# Minibinder variants against an Actinomycetes peptidase S1 domain-containing protein

The target is a peptidase S1 domain-containing protein from Actinomycetes.

Target sequence, possibly a single domain of the protein: MRSASPFGTPGVQRTARPTVGAARVGAVFSDNGSGGHFCTASIVDSPGDSVILTAAHCVHGGKGGHESTDLMFVPGYRDGDAPYGEWPITHVVVDKRWVRHSDPNYDVAFADVATVHGRRVGDVFGGNKLGYDRGYRLRVQITGYPASTEQPITCGNDTTRFSAGQLRIECTGFPGGTSGSPWVTDLDRETHIGTVVGVIGGYQTGGATPDVSYSPYFGNGVLDLYRTAVRDEQH

Starting minibinder: MKRSYKATKEDVDRKFEELKRLVAEKPDSPKILEIVEEALDEAQEIEQGPDPTSEIPSAVSFLKVLKELVEQGAKAGVAALLFLV

The two are predicted to dock like this:
Amino acid sequence: MRSASPFGTPGVQRTARPTVGAARVGAVFSDNGSGGHFCTASIVDSPGDSVILTAAHCVHGGKGGHESTDLMFVPGYRDGDAPYGEWPITHVVVDKRWVRHSDPNYDVAFADVATVHGRRVGDVFGGNKLGYDRGYRLRVQITGYPASTEQPITCGNDTTRFSAGQLRIECTGFPGGTSGSPWVTDLDRETHIGTVVGVIGGYQTGGATPDVSYSPYFGNGVLDLYRTAVRDEQH
Amino acid sequence: MKRSYKATKEDVDRKFEELKRLVAEKPDSPKILEIVEEALDEAQEIEQGPDPTSEIPSAVSFLKVLKELVEQGAKAGVAALLFLV
């Protein structure tokens, strides 16, 4: 018998169907070919259609670490296939508080991806709009790629406040590899474009168990990182 | 959709080429949705049959997403998707 959470009923993950919305979410791979996917990222709306969002620990080791190199974003990855291409991650934007201190409130990153066959990653599906300062209690859908499986999973639930800098969600079955999964609210019924208000990351590197996940709160600091990624996109 | 022939991977591939031409030449044509639906139906028949090829589950997923874009009227997205492959 499953116990009820003091914050309501946990969300139960299911396999994400191949929809336009799910295709905006992708797996992150190392280009060296030594392993499978290890993180999740998603396309964010930007003027240059080349910005993705993930957790900082997916692209930078934090205090005492360095920026990861040779990474690929694979939107809509499924069963070993990249039906929408493999997109090299070329530039990452992380906050100095992550770099210097591994600050969990800044375990969030934006990145630019290269063009592929003359196309920008946002040309096909668009991206979710960046949301910030939206509060701590939101209805979200999260979608991500467990490192142990080859299909994306999805779950909807309400978020709660864990701390001033962190949101919490109860969604079962979100283990390692789901770091960077977008927390999306306000989905348009026709386009499935929504507003991304979090990523799995932050406290306990996004959560110590698969059944509870965390996100840095998206405030002005996250907006500043987004603006930097947009400027870098134009250069 | 009811067909008089057993679907093959070559039938699906041919429809991808037809779609590429049609999207380039007549992007407003209602035949685009018809061809996407026929290709999806063929791919699903192969997937559910006794000897699906390794590529067919990926084609089914691709066609479902393509159909969604066509239904939304997202012509730029439809073109971008078809010409990535």

All structures and outcomes here are computational predictions, and no binding has been measured.

## L69->F

In helix 3 of the starting binder, L69 rests against target V20 and F125. With phenylalanine there, the modelled interaction gets weaker, and the starting design remains the incumbent. The variant cannot be placed reliably on the target, so its contacts are unknown. The larger ring may be hard to accommodate in this version of the interface.

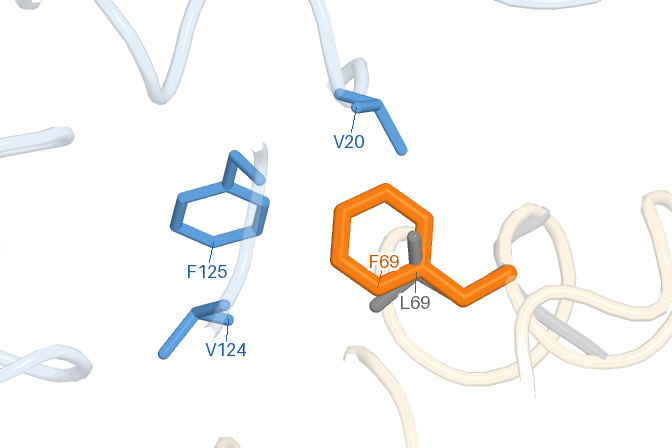
L69->F laid onto the earlier pose, with the old side chain gray, the new one orange and target V20, V124 and F125 blue. These views use one predicted model apiece and draw its polar contacts as dashes; the discussion ignores those that don't recur across predictions.

## A80->E

Binder A80, in helix 4, sits against target R119, D123 and V124. Glutamate is predicted to diminish binding. No dependable complex emerges, perhaps because a long acidic side chain lacks room here and is repelled by D123.

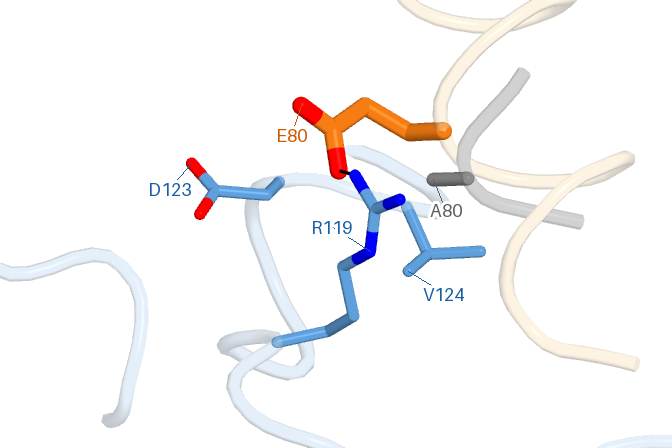
A80->E with target R119, D123 and V124.

## P57->R

Binder P57, in helix 3, has no consistent contact with the target. Computed binding stays about level with arginine, and the change is not kept. R57 finds no stable partner either, which probably explains the lack of effect.

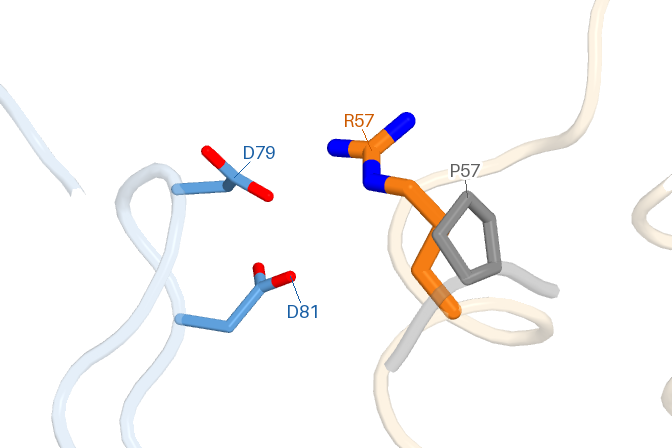
P57->R with target D79 and D81.

## L84->V

From helix 4, binder L84 reaches target Y84, W87 and R119. The valine design is predicted to bind more weakly. Its placement is uncertain, but a shorter side chain plausibly falls short of the aromatic patch, and valine also suits helices less well.

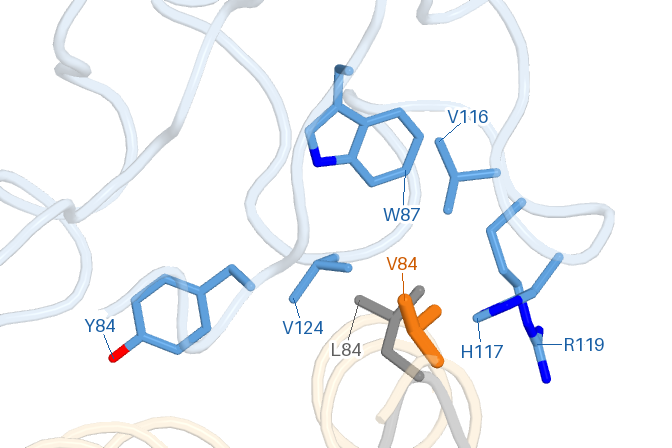
L84->V laid onto the earlier pose, with target Y84, W87, V116 and R119.

## F62->E

Binder F62, in helix 3, lies against target Y84. The predicted effect of glutamate is negative. The binder no longer settles into a clear position, which suggests that a charged group is a poor substitute for nonpolar contact with the tyrosine.

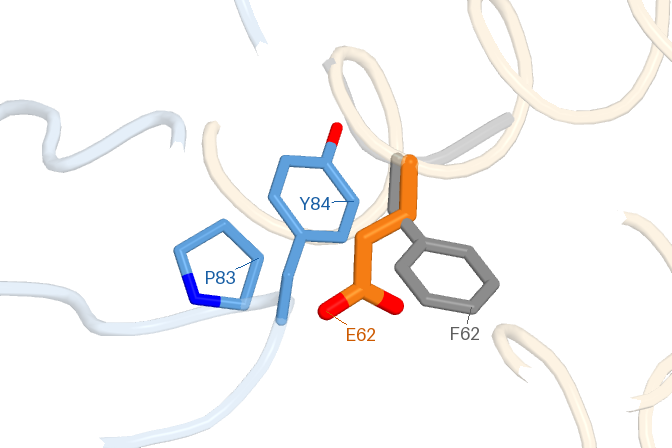
F62->E laid onto the earlier pose, with target P83 and Y84.

## S61->E

The neighbouring binder residue, S61, touches target P18. Computed binding goes down when it becomes glutamate. There is no trustworthy arrangement to inspect, though proline offers nothing to offset the likely cost of burying a carboxylate.

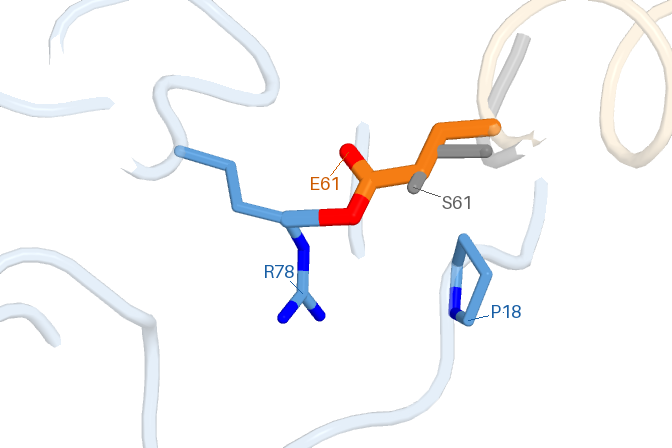
S61->E with target P18 and R78.

## E68->F

Binder E68, in helix 3, lies against target T19 and V20 and hydrogen bonds to H192 and the V20 backbone. Phenylalanine makes the modelled interaction weaker. The binding mode becomes uncertain, possibly because the ring cannot replace the hydrogen bonds that help position the helix.

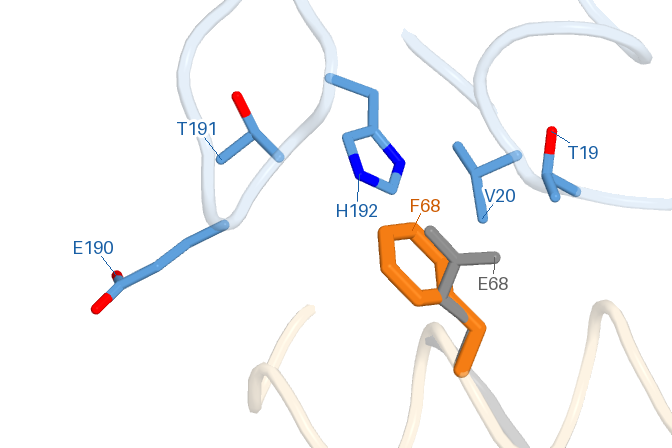
E68->F laid onto the earlier pose, with target T19, V20 and H192.

## K64->E

Binder K64, in helix 3, contacts target P18. Reversing its charge leaves predicted binding essentially unchanged, so the starting design is still the incumbent. E64 keeps the P18 contact and adds a salt bridge to target R17. The pair may gain little more than it pays for shedding water.

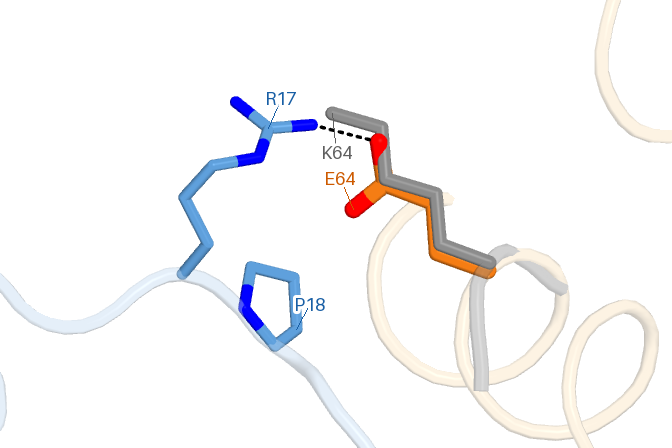
K64->E with target R17 and P18.

## G77->N

Binder G77, in helix 4, only grazes target D123 and V124. Asparagine is predicted to boost binding, and this design becomes the incumbent. N77 hydrogen bonds to the backbone of both residues and rests on V124. It probably helps by reaching polar groups that glycine cannot, and replacing glycine may also steady the helix.

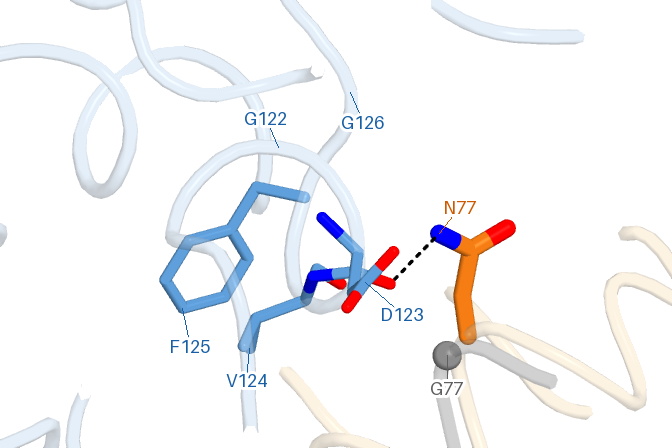
G77->N with the target segment from G122 to G126.

## S61->L

This change puts leucine in place of binder S61, which touches target P18. The modelled interaction gets much stronger, and L61 joins N77 in the incumbent.

Leucine spreads across target P18, R78 and P83, and its backbone hydrogen bonds to target Y84. Elsewhere, binder F62 picks up target P83, binder E68 regains target T19, and binder L84 reaches target V116. The likely reason is that a nonpolar side chain fills a proline-lined space that serine leaves open and glutamate suits poorly, seating both helices better.

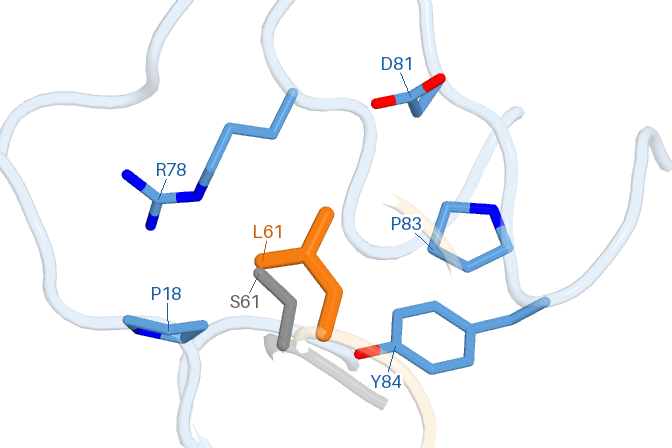
S61->L with target P18, R78, P83 and Y84.

## F62->Y

Binder F62 now contacts target P83 and Y84, and tyrosine adds just a hydroxyl. Computed binding goes down sharply, so phenylalanine stays. Y62 holds on to Y84 but loses P83, a small difference for so large an effect. Together with the glutamate result, this suggests that the site tolerates polar groups poorly.

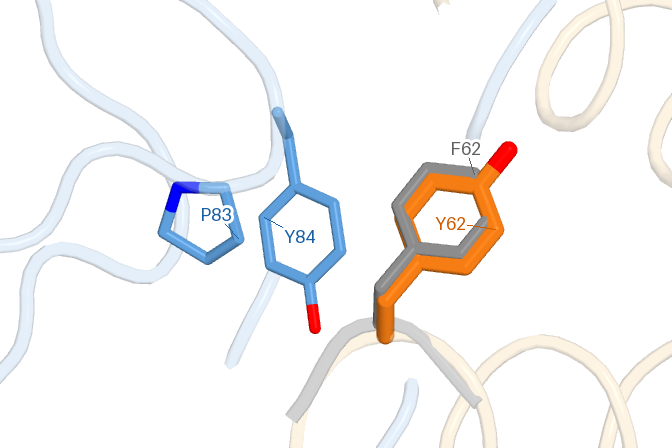
F62->Y with target P83 and Y84.

## P57->R with L61 and N77 in place

In the incumbent, binder P57 just brushes target D81. The predicted effect of arginine is positive, and the change is carried forward. R57 lies along D81 and forms a salt bridge with it, while binder S54 gains a hydrogen bond to the same aspartate. Binder F62 loses target P83, so that contact appears dispensable.

The same change is neutral in the starting design. The intervening changes may have brought this part of helix 3 within reach of D81.

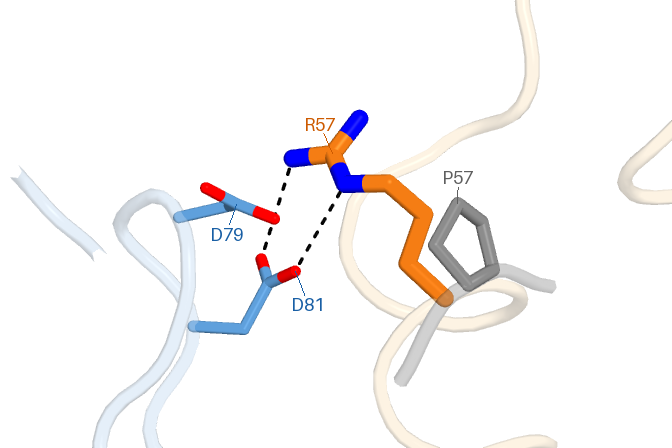
P57->R with target D79 and D81.

## Q72->K

Binder Q72, in helix 3, hydrogen bonds to the backbone of target E190 and touches T191. The lysine design is predicted to bind more weakly and is set aside. K72 rests against E190 with neither the hydrogen bond nor a salt bridge, and the T191 contact goes. A well-placed amide seems to matter more here than an opposite charge.

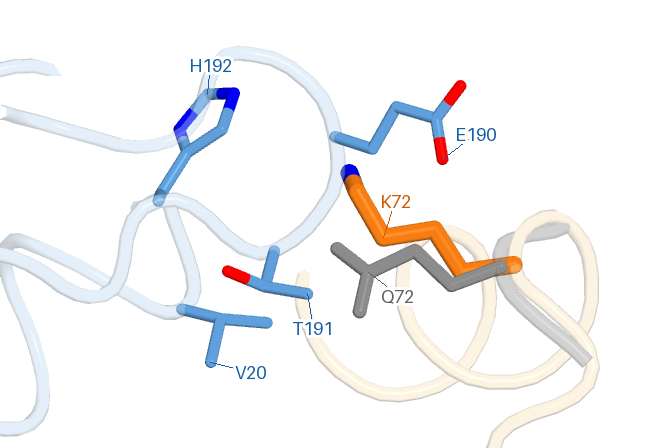
Q72->K with target E190, T191 and H192.

## V65->N

Binder V65, in helix 3, nestles among target V20, Y84 and F125. With asparagine, the modelled interaction gets far weaker. No reliable complex is obtained. The two side chains are similar in size, so the likely cost is burying a polar amide among hydrophobic groups.

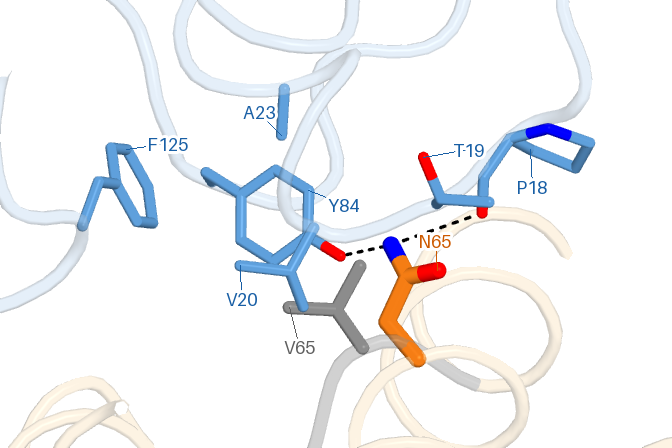
V65->N with target V20, A23, Y84 and F125.

## S54->H

Binder S54, in helix 3, hydrogen bonds to target D81. Histidine is roughly neutral for predicted binding, and the incumbent keeps serine. H54 bonds to the same aspartate, which suggests that either donor serves and extra size adds little.

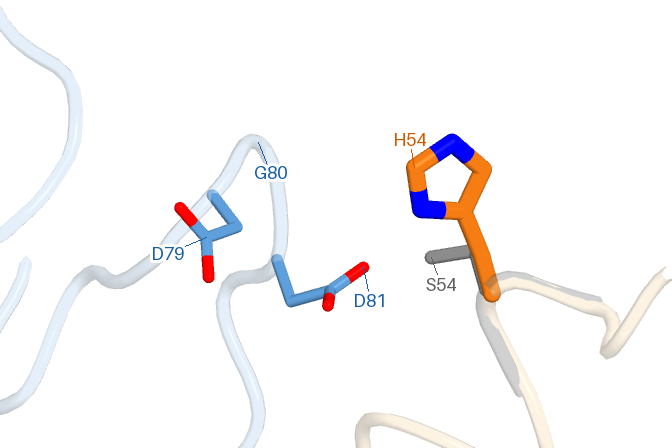
S54->H with target D79, G80 and D81.

## A80->T

In the incumbent, binder A80 contacts target D123 and V124. Threonine is predicted to diminish binding greatly. T80 keeps both neighbours and also touches target R119, so the contacts alone do not explain the drop. Since glutamate also fares poorly, helix 4 may need a very small residue here to lie close to the target.

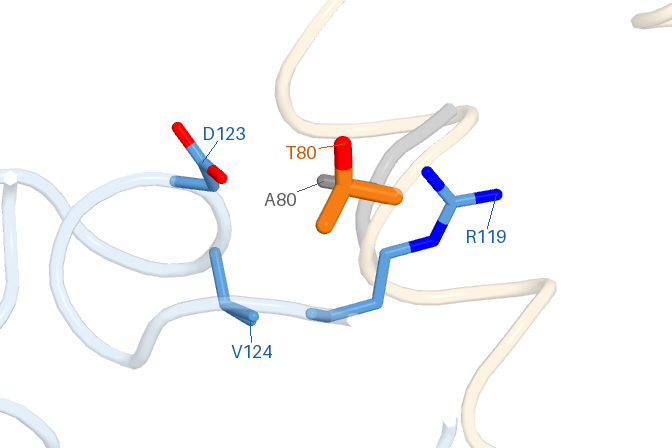
A80->T with target R119, D123 and V124.

## L69->F + F83->A

Binder L69 now touches only target V20, while binder F83, in helix 4, makes glancing contact with target R119. With both changes, the design is predicted to bind more tightly and becomes the incumbent.

F69 covers target V20, V124 and F125, and A83 sits against R119. That arginine also gains contact with binder A80 and loses it with binder L84. The ring at 69 may fill the hydrophobic patch more fully, and alanine may give R119 room. Neither change can be credited separately. L69->F alone is unfavourable in the starting design, so either its setting now suits it or F83->A outweighs its cost.

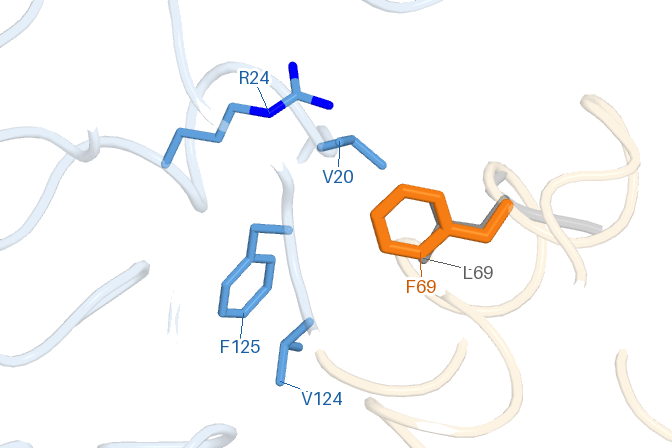
L69->F with target V20, R24, V124 and F125.

## E68->V

Binder E68 still contacts target T19 and V20 and hydrogen bonds to the V20 backbone. The predicted effect of valine is strongly negative, and the incumbent stands. V68 touches the same residues, but the hydrogen bond is gone and the binder sits differently on the target. As with phenylalanine here, the result points to that bond as an anchor for helix 3.

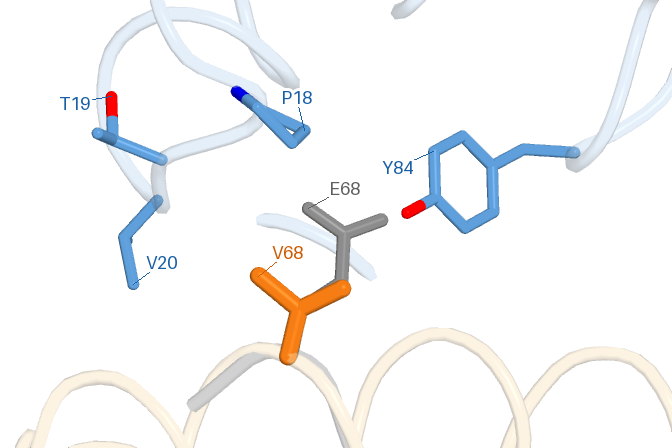
E68->V, with the old binder laid onto the new pose beside target P18, T19, V20 and Y84.

## Final design: P57->R + S61->L + L69->F + G77->N + F83->A

The best design of the series carries these changes and is predicted to bind much more tightly than the starting one, with a confidently modelled interface.

Final sequence: MKRSYKATKEDVDRKFEELKRLVAEKPDSPKILEIVEEALDEAQEIEQGPDPTSEIRSAVLFLKVLKEFVEQGAKANVAALLALV

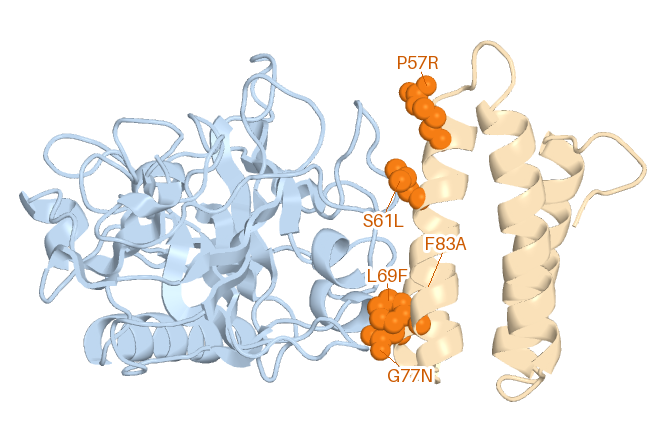
The whole final complex, with the target pale blue, the binder pale orange and the side chains that differ from the start as orange spheres.

## What this target wants from a binder

The predictions favor a nonpolar core on binder helices 3 and 4, gathered around target Y84. Leucine at binder position 61, against target P18, R78 and P83, gives the largest predicted gain. Binder F62 and V65 are best kept hydrophobic, and position 84 prefers leucine to valine for reaching target Y84 and W87. Binder L81 also contacts target Y84 and V124 but is untested. Binder F69 is supported only together with A83, in the improved background.

Around this core, the predictions favor polar side chains that bond to the target's backbone: binder E68 to V20, Q72 to E190, and N77 to D123 and V124. With L61 and N77 present, target D81 is well served by binder R57 and a serine or histidine at 54.

The changes to avoid, as modelled, are polar groups at binder positions 62 and 65, glutamate at 61, nonpolar residues at 68, lysine at 72 and side chains larger than alanine at 80. An added salt bridge need not raise computed binding, as position 64 shows, and a change that is neutral in one background can be worth retesting in another.